A phenylalanine on one strand of the target, a NIPSNAP family protein from Microbacteriaceae, offers an antibody two things: a backbone to pair with and a ring to lean on. Charged helices and loops surround it. Nothing here is measured in a lab; both structures and outcomes are computed predictions.

Target: MITIHLRYQIDPEQLDTFTEYGRRWIRLVNRLGGDHHGYFLPAEGDNDEAFALFSFPSLAAYEQYRRAAETDQECIDAYELVRGTGCIVRFERRFQTPLFGDAAVMGEPA

Starting Fv: VH: EVQLVESGGGLVQPGGSLRLSCAASGFFSAFNYAHWVRQAPGKGLEWVASIRSSGSGISYADSVKGRFTISADTSKNTAYLQMNSLRAEDTAVYYCARDGFDEFVIVVILGAFPYWGQGTLVTVSS VL: DIQMTQSPSSLSASVGDRVTITCRASQSIRYALAWYQQKPGKAPKLLIYSASNLYSGVPSRFSGSRSGTDFTLTISSLQPEDFATYYCQQDYDYIWTFGQGTKVEIK

The predicted pose of the binder on its target:
Amino acid sequence: MITIHLRYQIDPEQLDTFTEYGRRWIRLVNRLGGDHHGYFLPAEGDNDEAFALFSFPSLAAYEQYRRAAETDQECIDAYELVRGTGCIVRFERRFQTPLFGDAAVMGEPA
Amino acid sequence: EVQLVESGGGLVQPGGSLRLSCAASGFFSAFNYAHWVRQAPGKGLEWVASIRSSGSGISYADSVKGRFTISADTSKNTAYLQMNSLRAEDTAVYYCARDGFDEFVIVVILGAFPYWGQGTLVTVSS
Amino acid sequence: DIQMTQSPSSLSASVGDRVTITCRASQSIRYALAWYQQKPGKAPKLLIYSASNLYSGVPSRFSGSRSGTDFTLTISSLQPEDFATYYCQQDYDYIWTFGQGTKVEIK
Repeated sequence: MITIHLRYQIDPEQLDTFTEYGRRWIRLVNRLGGDHHGYFLPAEGDNDEAFALFSFPSLAAYEQYRRAAETDQECIDAYELVRGTGCIVRFERRFQTPLFGDAAVMGEPA
Repeated sequence: EVQLVESGGGLVQPGGSLRLSCAASGFFSAFNYAHWVRQAPGKGLEWVASIRSSGSGISYADSVKGRFTISADTSKNTAYLQMNSLRAEDTAVYYCARDGFDEFVIVVILGAFPYWGQGTLVTVSS
Repeated sequence: DIQMTQSPSSLSASVGDRVTITCRASQSIRYALAWYQQKPGKAPKLLIYSASNLYSGVPSRFSGSRSGTDFTLTISSLQPEDFATYYCQQDYDYIWTFGQGTKVEIK
């Protein structure tokens, strides 16, 4: 299991556009075989920072998702929502091993 | 290491045609844009045309619209600029550039050009 | 179309000087601005992207800032290798426009 952790710096005045971008990618990642854990938008503190997390069974599965997304019209449309707008100032992507609060972590009987 | 190599420049008469190529040695996402940027002798930089590696998302500067055609061949990781009806004012060094969109890098750069070729000279004169 | 007005067109400075170059957009481009350095006979090199983010490997003496439609490149202490021409570039709305350039020369 691999989790992709996205950290965004956004233009705060384009938060509505970024929110629509996030709504689309939640659906698209799930449709293309991932498990999207959500977008986390500014609330208190810095008004230009957002995060997203999604998972795939492996790096190989993530690679397959990326290849599919390159020719998928909905993925292309989602990217083009923000390209040329300055909405996403930069973003960082990291690949991490998740530790979720599942039955093993919580100590729950099977 | 990402490398961009332009070719196809040369001397041509006004009204003539040339085709420039930009071969990339690195892997780029289909969402990555390829750009042509030119610089006339002693002058500044001028954006000419852009295309996504997928072959869509085409745009042109007004000064070349209708005369130049940008295209991409994803299988060869190469972008092309077909220049027709060339004029003296098209004389320039033509650079190929690419943005930093790659899903495998930690920091993704949108809209700016971290990657540039060496340039190829196009001379339009009688 | 978005025009980028860069000033000054040239300046003379000494090693160690603080140098400031300004670029003004004709309309709002938000943070969609980059700065490049170009030496004679060479391709441009990216310095700053998204108005203020330093590109990998660029010295920390370079910085960028934004105030509305005014963008500033600052070199805090000019070095011998910084004598070059500097360009701003906007990428708003699928149009890429460069400023006319600023030549930084040895005084």

Numbering is sequential along each chain. Antibody residues carry VH or VL, and unmarked residues, such as that phenylalanine, Phe91, belong to the target. Each step modifies the current lead, initially the starting Fv, and is compared with it.

## Step 1: VH 104 and 106

With VH Phe104→Val + VH Ile106→Val, predicted affinity decreases. In the current lead, these CDR-H3 side chains rest against Glu63 and Arg94 respectively, and VH Ile106 pairs its backbone with Arg93. Smaller valines may cover less surface, but the variant cannot be placed reliably and is dropped.

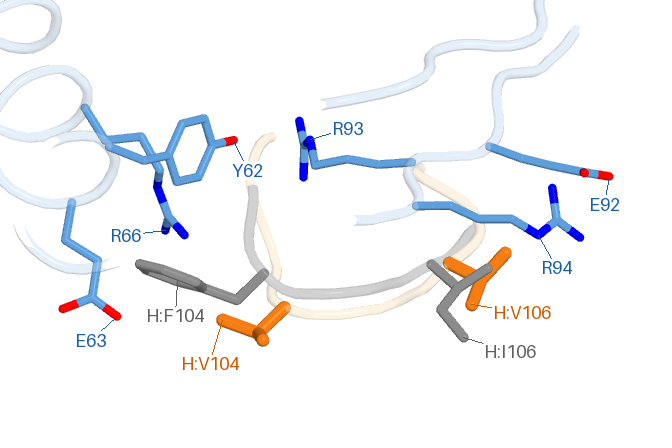
VH Phe104→Val + VH Ile106→Val near Glu63, Arg93 and Arg94, with old side chains gray, new ones orange and target residues blue. Dashes in these pictures mark polar contacts in a single prediction; the text counts only contacts that most of the models share.

## Step 2: VH 27, 99 and 108

When VH Phe27→Asp + VH Asp99→Trp + VH Val108→Trp is applied, binding is expected to weaken. VH Phe27 originally lies against Arg67, VH Val108 pairs with Phe91, and VH Asp99 has no consistent partner. Tryptophan might crowd the paired strands, though the new geometry is uncertain. The current lead stands.

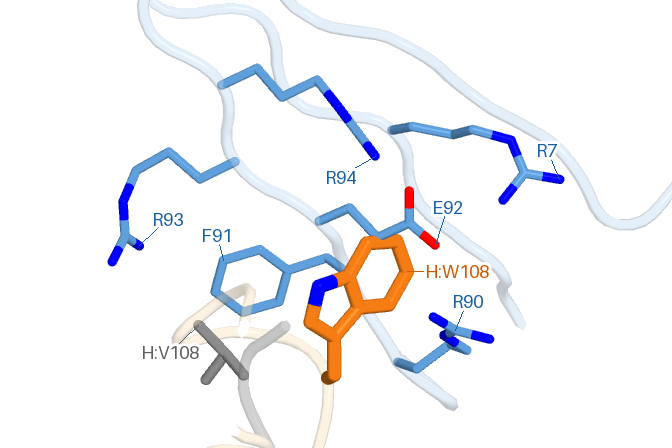
VH Val108→Trp overlaid on the earlier pose, near Phe91 and Arg93.

## Step 3: VH 29 and 107

The VH Ser29→His + VH Val107→Asp variant shows poorer predicted binding and is set aside. Beforehand, VH Ser29 grazes Arg66 and Glu70, while VH Val107 sits against Glu92. Aspartate beside glutamate could be repelled, but no dependable structure confirms this.

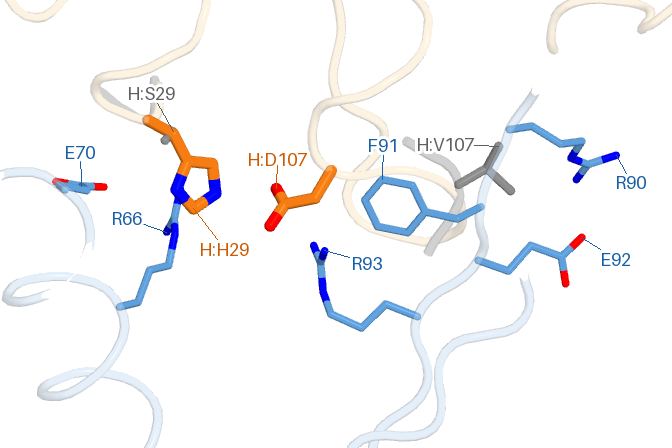
VH Ser29→His + VH Val107→Asp overlaid on the earlier pose, near Arg66, Glu70 and Glu92.

## Step 4: VH 99 and 103, VL 53

VH Asp99→Gln + VH Glu103→Trp + VL Asn53→Leu appears detrimental to modelled binding and is not kept. Of the original residues, only VH Glu103 is closely engaged, lying along Arg66 with its backbone hydrogen-bonded to Arg93. Losing an acid among arginines may matter, although the new contacts are unresolved.

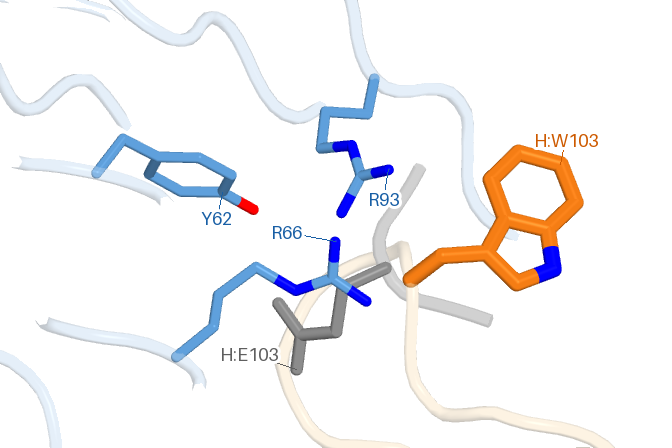
VH Glu103→Trp with Tyr62, Arg66 and Arg93.

## Step 5: VH 104 and 108

According to the prediction, VH Phe104→Trp + VH Val108→Ile likely enhances binding. VH Ile108 preserves the backbone pairing and packing with Phe91, and VH Val107 now reaches Arg90. VH Trp104 gives up the contact with Glu63 and only brushes Arg93. Isoleucine may add useful bulk while retaining a strand-friendly branched shape, but neither substitution is tested alone. Both carry forward.

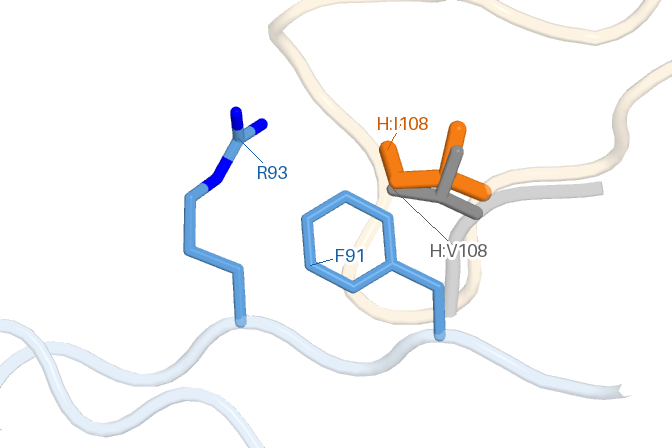
VH Val108→Ile beside Phe91 and Arg93.

## Step 6: VH 102 and VL 53

With VH Asp102→Gly + VL Asn53→Tyr, computed affinity falls. VL Tyr53 turns glancing contacts into packing against Gln9, Val89 and Arg90, and hydrogen-bonds to Gln9. VH 102 skims Arg93 either way, while VH Val107 loses Arg90. Glycine may loosen CDR-H3 enough to outweigh the new contacts. Neither substitution is retained.

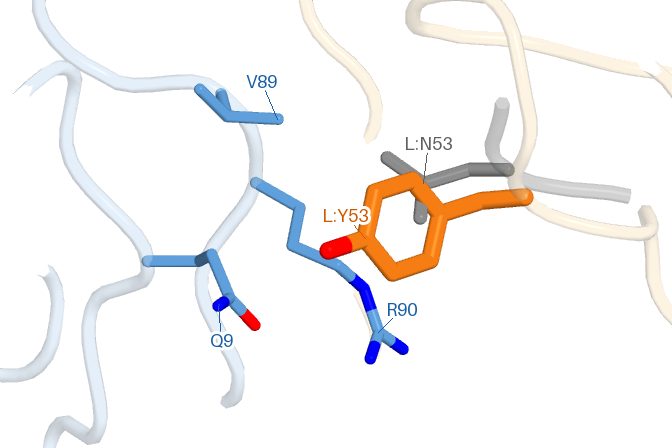
VL Asn53→Tyr with Gln9, Val89 and Arg90.

## Step 7: VH 99, 103 and 105

When VH Asp99→Ile + VH Glu103→Gln + VH Val105→Tyr is applied, binding is expected to weaken sharply. In the current lead, VH Asp99 now forms a salt bridge with Arg83, and VH Glu103 bridges to Arg66 and Arg67 despite nearby Glu70. VH Val105 hardly reaches Arg93. Removing both charges is a plausible cause, though the variant has no trustworthy placement. It is dropped.

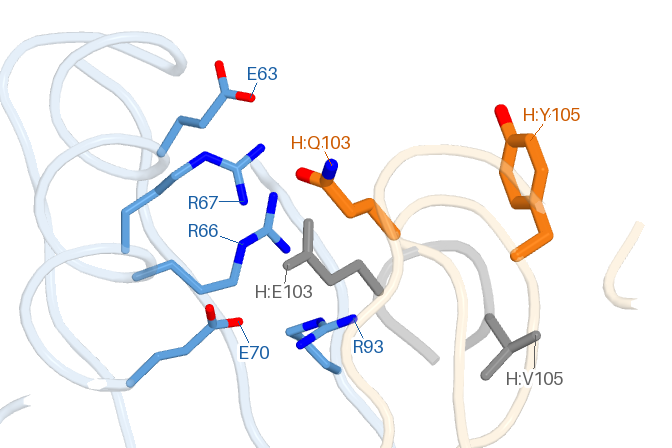
VH Glu103→Gln + VH Val105→Tyr overlaid on the earlier pose, near Arg66, Arg67 and Arg93.

## Step 8: VH 110 and VL 92

The VH Leu110→Val + VL Tyr92→Asn variant shows much poorer predicted binding and is discarded. VH Leu110 only grazes Tyr79 and Arg83, whereas VL Tyr92 covers Gly84 and Thr85. Losing that ring may be the larger cost, but the resulting complex is too uncertain to tell.

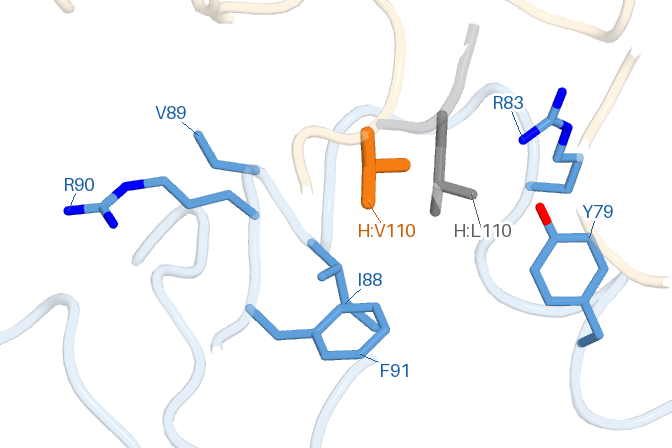
VH Leu110→Val near Tyr79, Arg83, Ile88 and Val89.

## Step 9: VH 30 and VL 32

VH Ala30→Leu + VL Ala32→Val appears harmful to computed binding. VH 30 meets Glu70 either way, and VL Val32 newly brushes Thr85 and Gly86. Although VH Leu110 gains Ile88, VL Tyr31 and VL Ser50 lose Val89, and VL Tyr92 loses Gly84. Extra bulk at VL 32 may displace its neighbours. The current lead is unchanged.

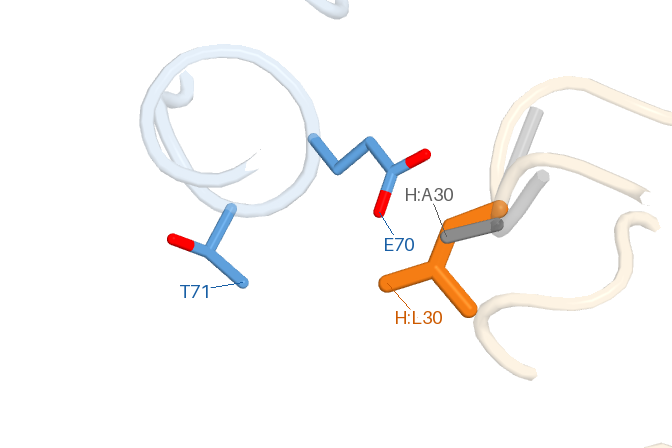
VH Ala30→Leu beside Glu70 and Thr71.

## Step 10: VH 33 and VL 31

As modelled, VH Tyr33→Lys + VL Tyr31→Phe likely diminishes binding greatly, so it goes no further. VH Tyr33 hydrogen-bonds to Glu80 and leans on Arg83, which could repel a lysine. VL Tyr31 lies against Asp11 and Val89, where its hydroxyl may suit the acid. Neither idea can be checked without a reliable variant structure.

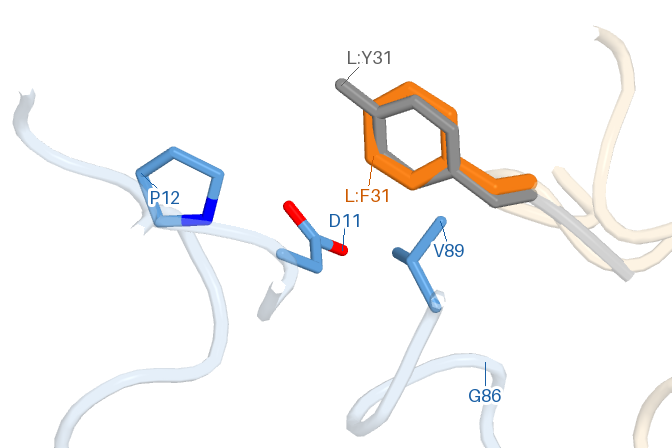
VL Tyr31→Phe overlaid on the earlier pose, near Asp11 and Val89.

## Step 11: VH 30, 110 and 111

With VH Ala30→Leu + VH Leu110→Val + VH Gly111→Asn, predicted affinity increases greatly. VH Val110 trades faint contacts for packing against Val89. VH Asn111 hydrogen-bonds to the Ile88 backbone, where glycine has no lasting contact, and VH 30 stays against Glu70. The first two substitutions also occur in losing variants, which points toward the asparagine, but their different partners prevent firm credit. All three enter the current lead.

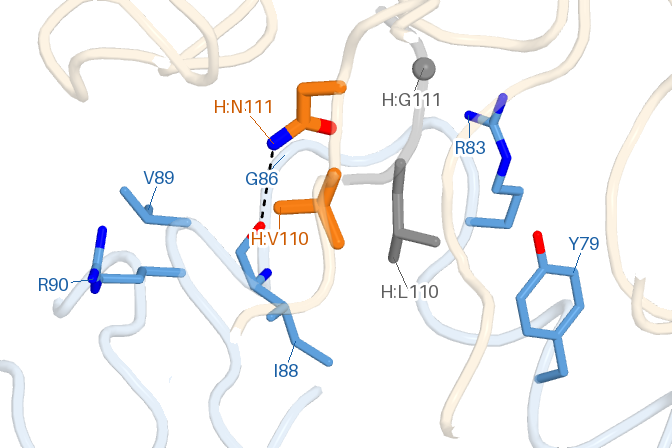
VH Leu110→Val + VH Gly111→Asn near Ile88 and Val89.

## Step 12: VH 103 and 105, VL 91

When VH Glu103→Gly + VH Val105→Ser + VL Asp91→Gly is applied, modelled binding weakens markedly. Salt bridges from VH 103 to Arg66 and from VL 91 to Arg83 vanish, although the VH Gly103 backbone bonds to Tyr62 and Arg93. VH 105 remains peripheral. CDR-H3 also loses contacts with Glu92, Val89 and Ile88, suggesting the acids help seat the loop. The variant is dropped.

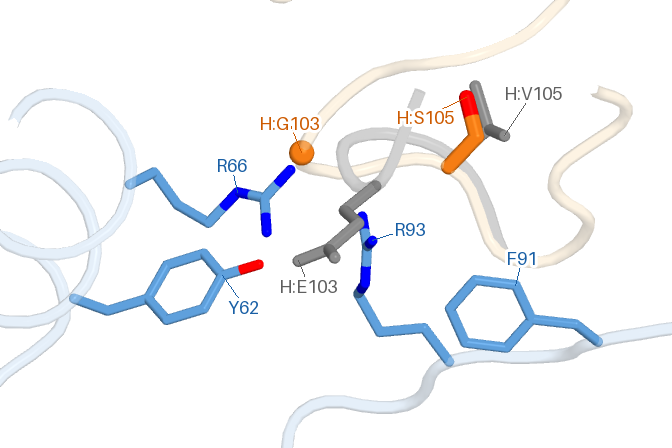
VH Glu103→Gly + VH Val105→Ser with Tyr62, Arg66 and Arg93.

## Step 13: VL 92 and 95

The VL Tyr92→Asn + VL Ile95→Pro variant shows far poorer predicted binding and is not kept. VL Asn92 loses Thr85 and merely skims Gly84, while VL 95 stays off the target. The antibody shifts, gaining backbone bonds to Phe91 and Arg93 and a salt bridge to Arg93, but VH Phe101 leaves Tyr79 and VH Glu103 leaves Arg66. Both VL Asn92 variants fare badly, implicating the lost ring, though proline could also distort CDR-L3.

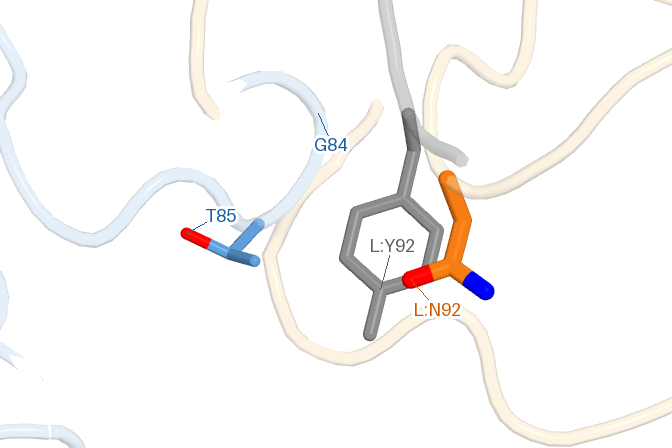
VL Tyr92→Asn beside Gly84 and Thr85.

## Step 14: VH 30 and 31

VH Leu30→Asn + VH Phe31→Lys appears detrimental to predicted binding. VH Phe31 nestles among Ala69, Glu70, Ile76 and Tyr79, a largely nonpolar patch that probably suits lysine poorly, and VH Lys31 finds no stable partner. VH Asn30 only grazes Glu70 and Thr71, and VH Ser29 loses its hydrogen bond to Glu70. The current lead stands.

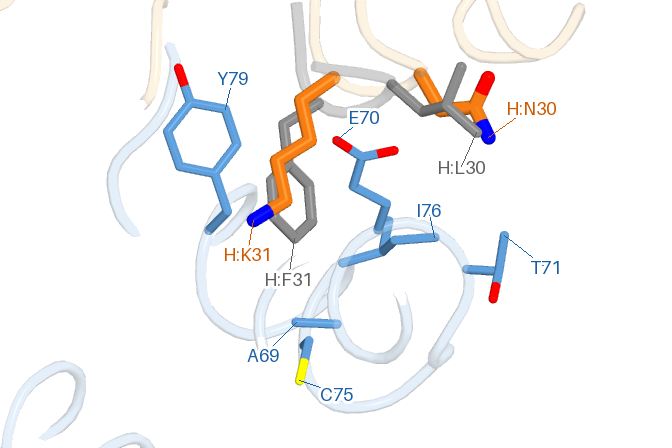
VH Leu30→Asn + VH Phe31→Lys near Ala69, Glu70, Ile76 and Tyr79.

## The resulting design

The best design comes from step 11 and is predicted to bind far better than the start. It carries VH Ala30→Leu + VH Phe104→Trp + VH Val108→Ile + VH Leu110→Val + VH Gly111→Asn.

Final Fv: VH: EVQLVESGGGLVQPGGSLRLSCAASGFFSLFNYAHWVRQAPGKGLEWVASIRSSGSGISYADSVKGRFTISADTSKNTAYLQMNSLRAEDTAVYYCARDGFDEWVIVIIVNAFPYWGQGTLVTVSS VL: DIQMTQSPSSLSASVGDRVTITCRASQSIRYALAWYQQKPGKAPKLLIYSASNLYSGVPSRFSGSRSGTDFTLTISSLQPEDFATYYCQQDYDYIWTFGQGTKVEIK

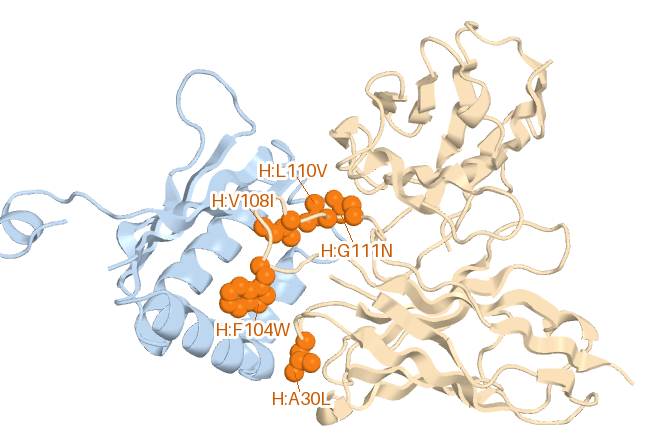
The final complex, with the target pale blue, the antibody pale orange and side chains differing from the start as orange spheres.

## What the target wants

The predictions favor a CDR-H3 that pairs its backbone with Phe91 and Arg93, with branched nonpolar side chains at VH 106 to 108. In the best design, VH Trp104 settles against Tyr62 and Glu63, VH Val110 meets Val89, and VH Asn111 bonds to the Ile88 backbone.

Around that core, they favor complementary charges: acids at VH 99 and VL 91 for Arg83 and at VH 103 for Arg66, with the unvaried VH Arg52 facing Glu80 and VL Arg30 facing Asp11 and Glu13. Aromatic rings suit VH 31, VH 33, VL 31 and VL 92.

Because substitutions come in groups, individual preferences remain inferences. The predictions argue against removing the bridging acids, putting charges at VH 31, VH 33 or VH 107, and crowding the interface with tryptophan at VH 108 or valine at VL 32.